Designing a nanobody against a DUF6894 family protein

The target was a DUF6894 family protein from Tardiphaga sp., possibly a single domain of it.

Target sequence: MPRYSLNIEYDDGSTLADEDGAEFPDINAAIVEARKSLKALVCDTIDTDGNRVATYIHIGDGSGIKRGVVSIGTVTPDCVKAALKAE

Starting nanobody, numbered sequentially along the chain: DVQLVESGGGLVQPGGSLRLSCAYSGSISRVHIIDWYRQAPGKERELVAGIFFGEGNYADSTNYADSVKGRFTISRDSAKNTVYLQMNSLKPEDTAVYYCNAEAERDYYYYDYWGQGTQVTVSS

All structures and outcomes here were predicted by computer and have not been tested in experiments.

Carrying Ile33Lys in CDR1 with Asn57Gly and Tyr58Arg in CDR2, the modelled complex appeared less stable than that of the starting design, the first incumbent. The binder's Ile33 had rested against target Arg67, Asn57 had hydrogen-bonded to target Glu9, and Tyr58 had lain against target His58 and Lys66. The mutant could not be placed reliably. New positive charges near the target's Arg67 and Lys66 may have been repelled, but no single mutation could be blamed.

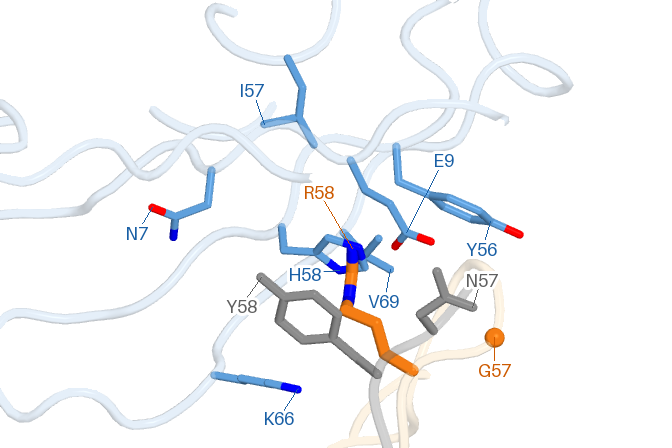
Tyr58Arg and Asn57Gly overlaid on the earlier pose near target Glu9, His58 and Lys66, with old side chains gray, new ones orange and target residues blue. Here and below, any dashes link polar atoms that lie close in one sampled model; some don't hold up in repeat predictions, and the text doesn't count them.

Next to the incumbent, the CDR3 mutant Glu103Asn was predicted to bind equally well. Glu103 had formed a salt bridge with target Arg67, whereas the neutral asparagine made no lasting contact. The bridge evidently contributed little, as often happens when two charges must shed water in order to pair. The starting design stayed.

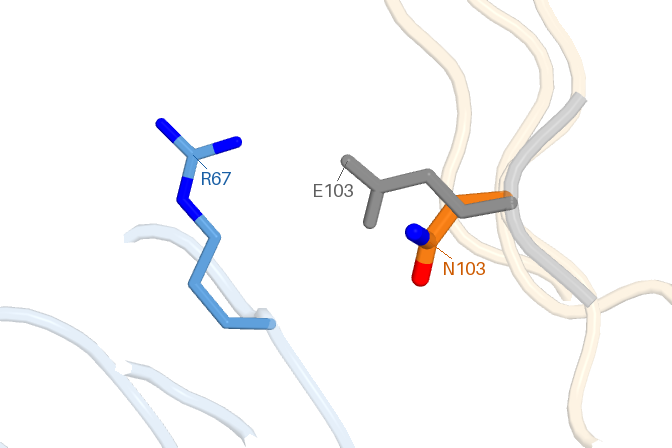
Glu103Asn beside target Arg67.

Ile34Val, in CDR1, impaired predicted binding and was dropped. Ile34 had no consistent contact with the target, yet shortening it by one carbon left the binding position uncertain. Contacts did not explain this, although the isoleucine may have supported the loop from within.

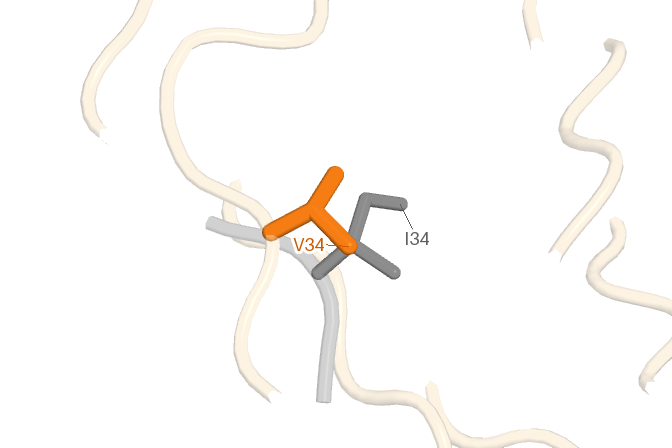
Ile34Val, with no target residue near enough to draw.

Introduced together, Tyr58Ile in CDR2 and Tyr108Phe and Tyr109Arg in CDR3 were a large improvement for predicted binding. Binder residue 58 moved from the target's His58 and Lys66 to its Tyr56. Phe108 kept the contact with target Arg35 and added Thr74, while Arg109 lay against target Asn28 as the tyrosine had. Elsewhere, the binder's Glu55 stopped packing against target Val69, and its Asn57 lost the hydrogen bonds to target Glu9. The gain came despite these losses and could not be assigned to one mutation. This mutant became the incumbent.

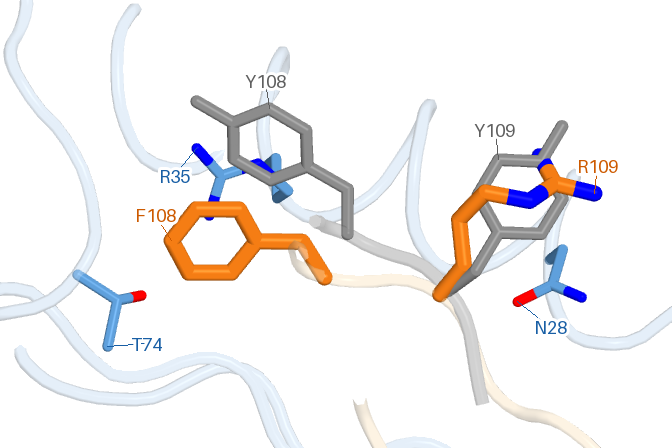
Tyr108Phe and Tyr109Arg with target Asn28, Arg35 and Thr74.

For Glu55Phe, in CDR2, the computed effect on binding was strongly unfavorable. Glu55 had no persistent contact in the incumbent. The phenylalanine reached target Glu9, Thr15 and His58, but with the nanobody docked differently. The ring's new contacts may therefore have come at the expense of a better overall fit, and the mutation was not kept.

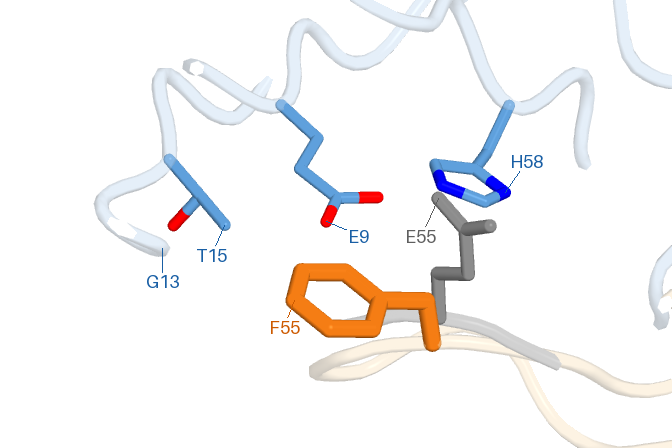
Glu55Phe near target Glu9, Thr15 and His58, with the old binder overlaid on the new pose.

With Glu103Ile, the predicted complex appeared more stable than the incumbent's. The salt bridge to target Arg67 gave way to a glancing contact with the same residue. Since asparagine had been neutral here, albeit in the starting design, removing the charge was probably not the whole reason. A branched, nonpolar side chain may have suited the local packing or the shape of CDR3. The mutation was carried forward.

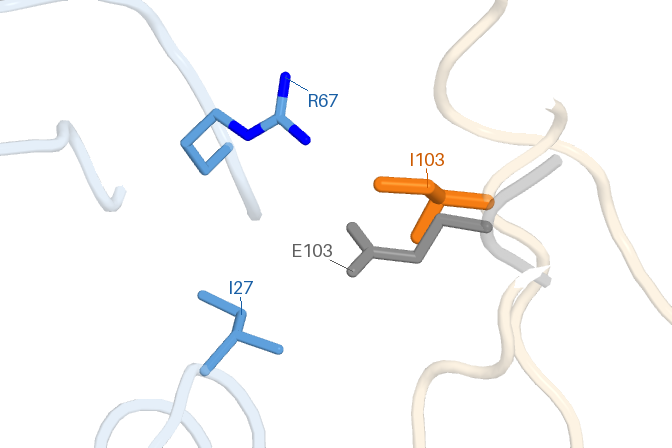
Glu103Ile near target Ile27 and Arg67.

The CDR2 mutant Ala59Asp was expected to bind about as well as the incumbent. Neither alanine nor aspartate held a contact with the target, so the added charge presumably had nothing there to attract or repel. Ala59 was retained.

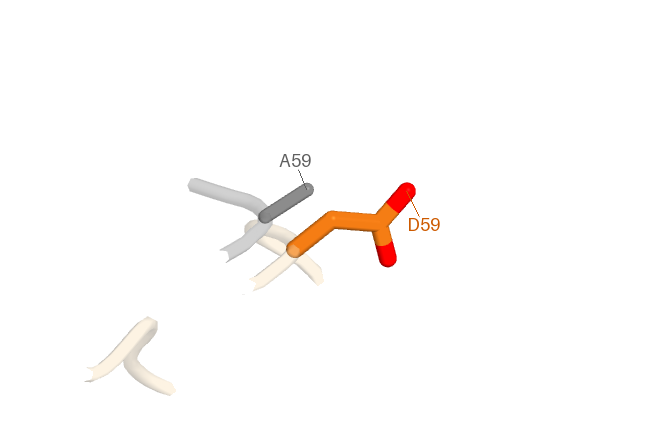
Ala59Asp, with no target residue within drawing range.

Phe108Tyr, which restored the original residue, did not appreciably move predicted binding. Both rings lay against target Arg35, though the tyrosine lost the contact with Thr74. The shared aromatic ring seemed to matter more than the hydroxyl, which suggested that the earlier large gain owed more to binder positions 58 or 109. Phe108 stayed.

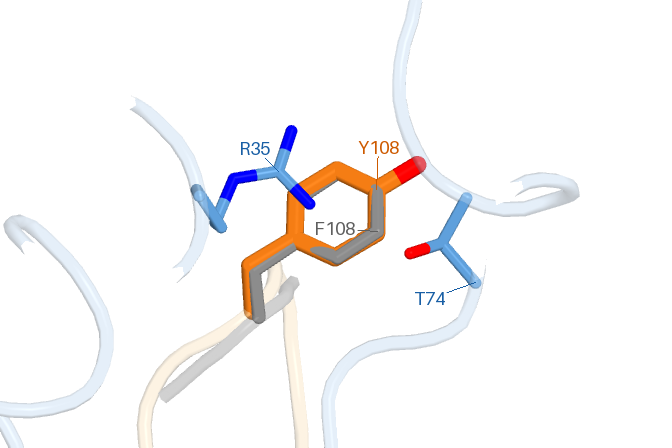
Phe108Tyr beside target Arg35 and Thr74.

Made together, Asp35Gly in CDR1 and Arg109Thr and Tyr110Arg in CDR3 were a severe setback for modelled binding. In the incumbent, the binder's Asp35 formed a salt bridge with target Arg67, and Arg109 met target Asn28. Tyr110 nestled against target Ile27, Ile31 and Gly68, hydrogen-bonding through its backbone to Asn28 and also to the backbone of Val69. No dependable pose emerged for the mutant, which was discarded. Putting a charge into the largely nonpolar site of Tyr110 was a plausible cause, but the other mutations could have contributed.

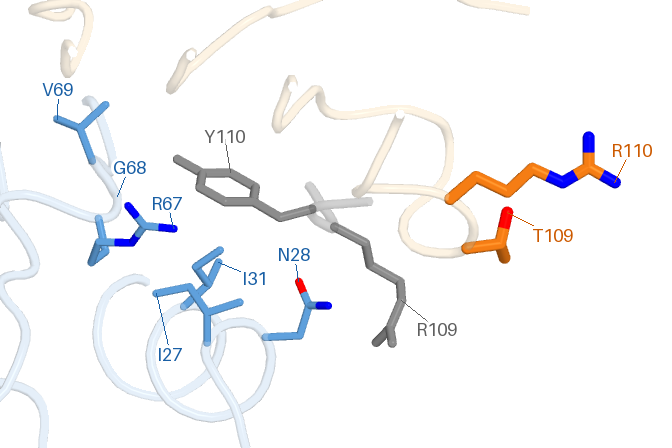
Tyr110Arg and Arg109Thr overlaid on the earlier pose near target Ile27, Asn28, Ile31 and Val69.

The combination of Phe52Tyr and Glu55Tyr in CDR2 with Phe108Gln in CDR3 was computed to be highly unfavorable for binding. Phe52 had covered the target stretch from Lys66 to Val69, Glu55 had grazed target Tyr56 and Val69, and Phe108 had rested on target Arg35 and Thr74. The mutant's placement was uncertain, so its contacts could not be read. A crowded hydroxyl at 52, another bulky ring at 55 or the missing ring at 108 could each have hurt. None was adopted.

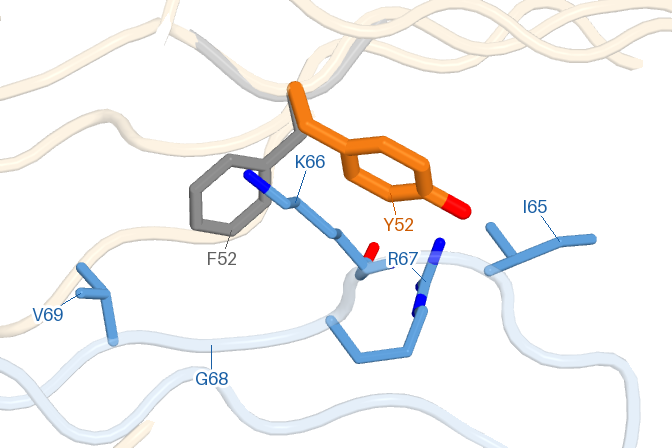
Phe52Tyr overlaid on the earlier pose along target Lys66, Arg67, Gly68 and Val69.

Carrying Tyr110Gln alone, the complex was predicted to be less stable than the incumbent's. Glutamine preserved the contacts with target Ile27 and Ile31 and the backbone hydrogen bond to Asn28. However, it no longer packed against Gly68, and it bonded to the backbone of Arg67 instead of Val69. A flat ring can lie close over a glycine, which has no side chain, and a flexible amide probably filled that space less well. Tyr110 remained.

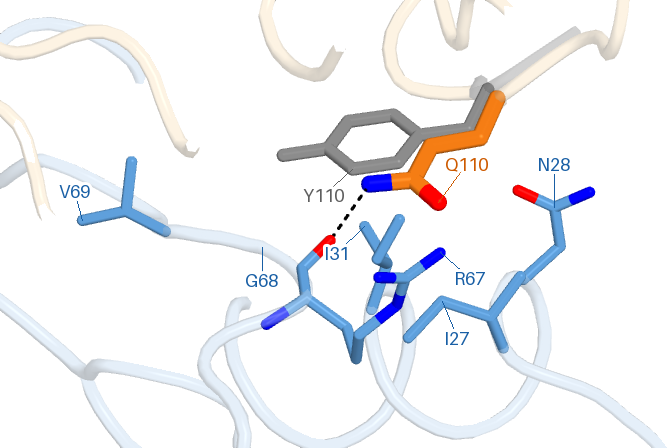
Tyr110Gln among target Ile27, Asn28, Ile31, Arg67, Gly68 and Val69.

Next to the incumbent, a mutant with His32Tyr in CDR1, Ile58Leu and Phe108Tyr was predicted to bind far worse. Binder residue 32 only brushed target Val69 before and after. Leu58 kept the faint contacts of Ile58 with target Glu9, His58 and Lys66, adding one with Tyr56. Tyr108 held target Arg35 and Thr74 and gained a hydrogen bond to the Thr74 backbone, but the binder's Tyr110 lost its bond to the backbone of target Val69. As Phe108Tyr alone had been neutral, suspicion fell on the other two mutations or the combination. The incumbent stood.

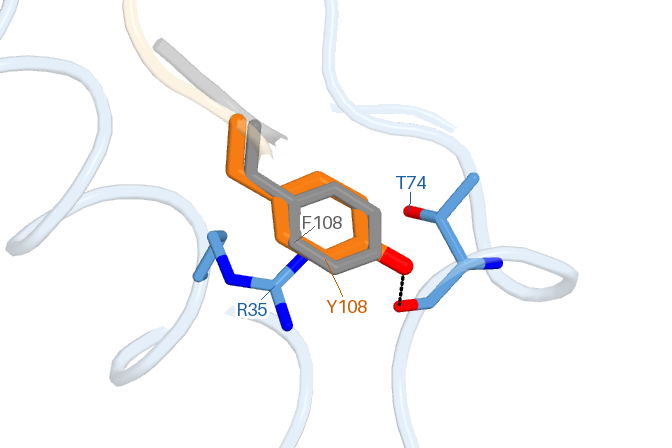
Phe108Tyr with target Arg35 and Thr74.

Arg109Gln weakened predicted binding and was set aside. Both side chains lay against Asn28 on a target helix, so the contacts offered no explanation. Arginine's greater length or its positive charge may have helped in a way that glutamine could not reproduce.

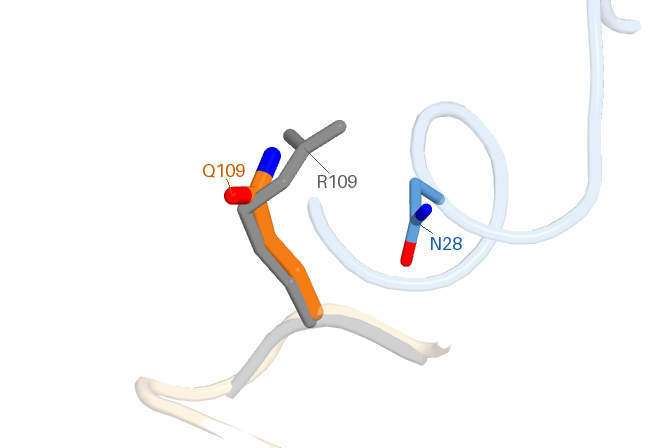
Arg109Gln beside target Asn28.

Introduced by itself, Phe52Val was a major setback for predicted binding. The phenylalanine had spanned target Lys66, Arg67, Gly68 and Val69, where a loop runs into a strand. With valine, the nanobody had no reliable position on the target. Valine is also hydrophobic, so the likely requirement was the reach and broad face of the ring. Phe52 was kept.

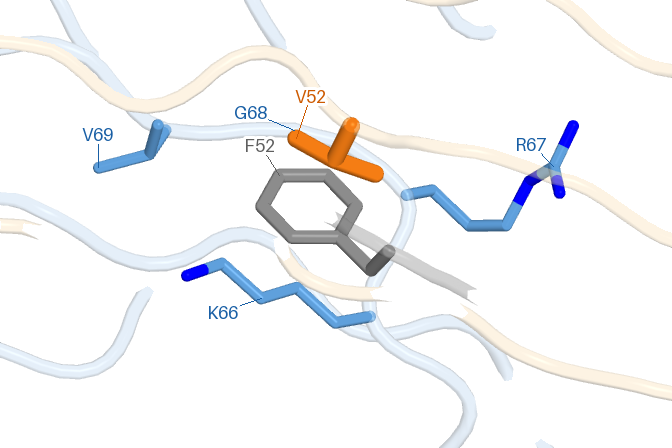
Phe52Val beside target Lys66, Arg67, Gly68 and Val69.

For Ile33Ala, the computed effect on binding was favorable. Alanine gave up the isoleucine's contact with target Arg67, and the binder's Asp35 lost its salt bridge to that residue. In exchange, the binder's Glu55 settled against target Tyr56, and Asn57 recovered its hydrogen bonds to target Glu9. Removing bulk from CDR1 may have let CDR2 sit better against the target's strands. This mutant became the incumbent.

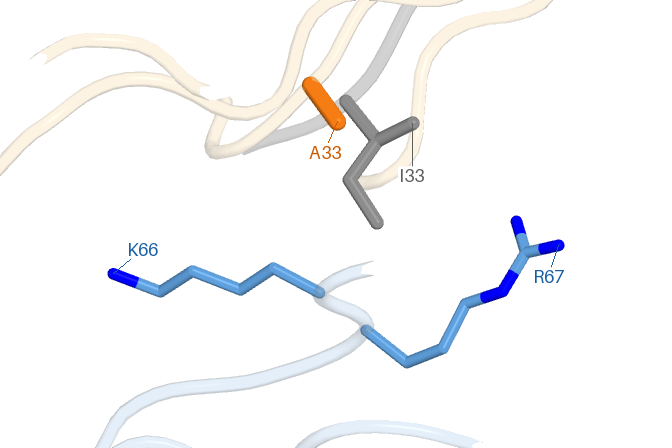
Ile33Ala near target Lys66 and Arg67.

With His32Arg, Ile58Tyr and Phe108Tyr, the modelled complex appeared less stable than the incumbent's. Arg32 lost the histidine's light touch on target Val69, binder residue 58 shifted from target His58 to Glu9, and Tyr108 kept target Arg35 and Thr74. The binder's Asn57 also lost its backbone hydrogen bond to Glu9. The larger residue at 58 may have disturbed its neighbor, though that mutation was not tested alone. The mutant was not carried forward.

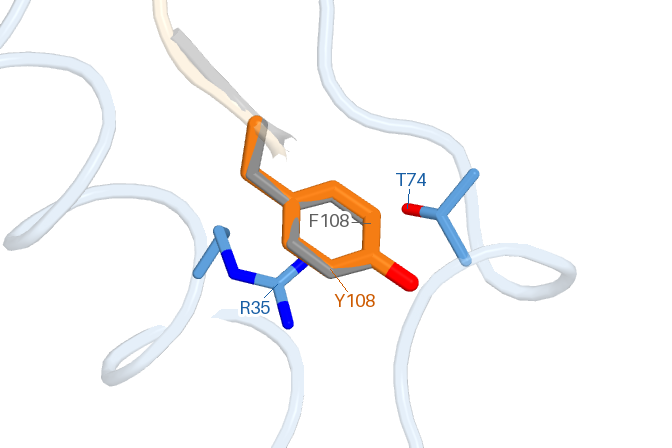
Phe108Tyr next to target Arg35 and Thr74.

The Phe108Leu mutant was predicted to bind worse than the incumbent and was not kept. Leucine still met target Arg35 but did not reach Thr74. Tyrosine had lost that same contact without penalty, so the likelier cause was the missing aromatic ring, which can lie flat against an arginine.

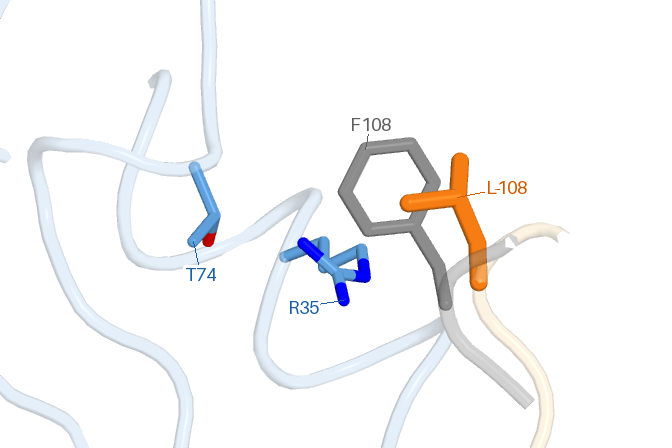
Phe108Leu beside target Arg35 and Thr74.

The best design overall thus carried Ile33Ala, Tyr58Ile, Glu103Ile, Tyr108Phe and Tyr109Arg. It was predicted to bind far better than the starting nanobody, with a confidently modelled interface.

Final sequence: DVQLVESGGGLVQPGGSLRLSCAYSGSISRVHAIDWYRQAPGKERELVAGIFFGEGNIADSTNYADSVKGRFTISRDSAKNTVYLQMNSLKPEDTAVYYCNAIAERDFRYYDYWGQGTQVTVSS

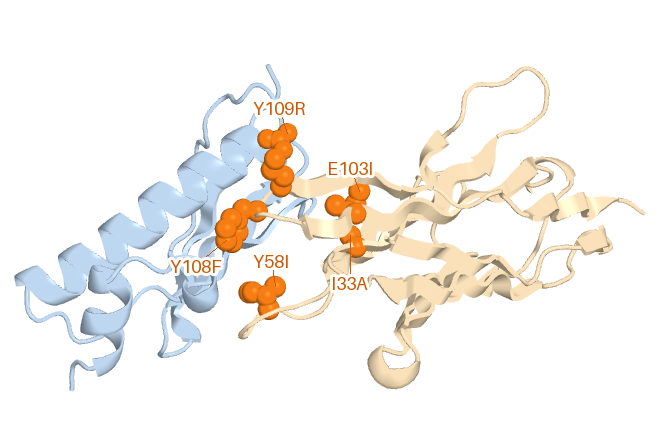
The final complex, with the target pale blue, the binder pale orange and side chains that differ from the start as orange spheres.

The predictions favored an interface carried by three aromatic binder residues. These were phenylalanine at 52 across target Lys66 to Val69, tyrosine at 110 against target Ile27, Ile31 and Gly68 with hydrogen bonds to Asn28 and Val69, and phenylalanine or tyrosine at 108 against target Arg35. Around them, the models preferred arginine over glutamine at 109, a small side chain at 33 and isoleucine at 103. The best design also had Asn57 bonded to target Glu9 and Ile58 against target His58, although neither residue was tested alone.

The predictions argued against replacing those three rings with nonaromatic side chains, placing a bulky ring at binder position 55, or shortening the binder's Ile34. They gave little reason to preserve salt bridges to target Arg67, since both were lost in steps that improved predicted binding.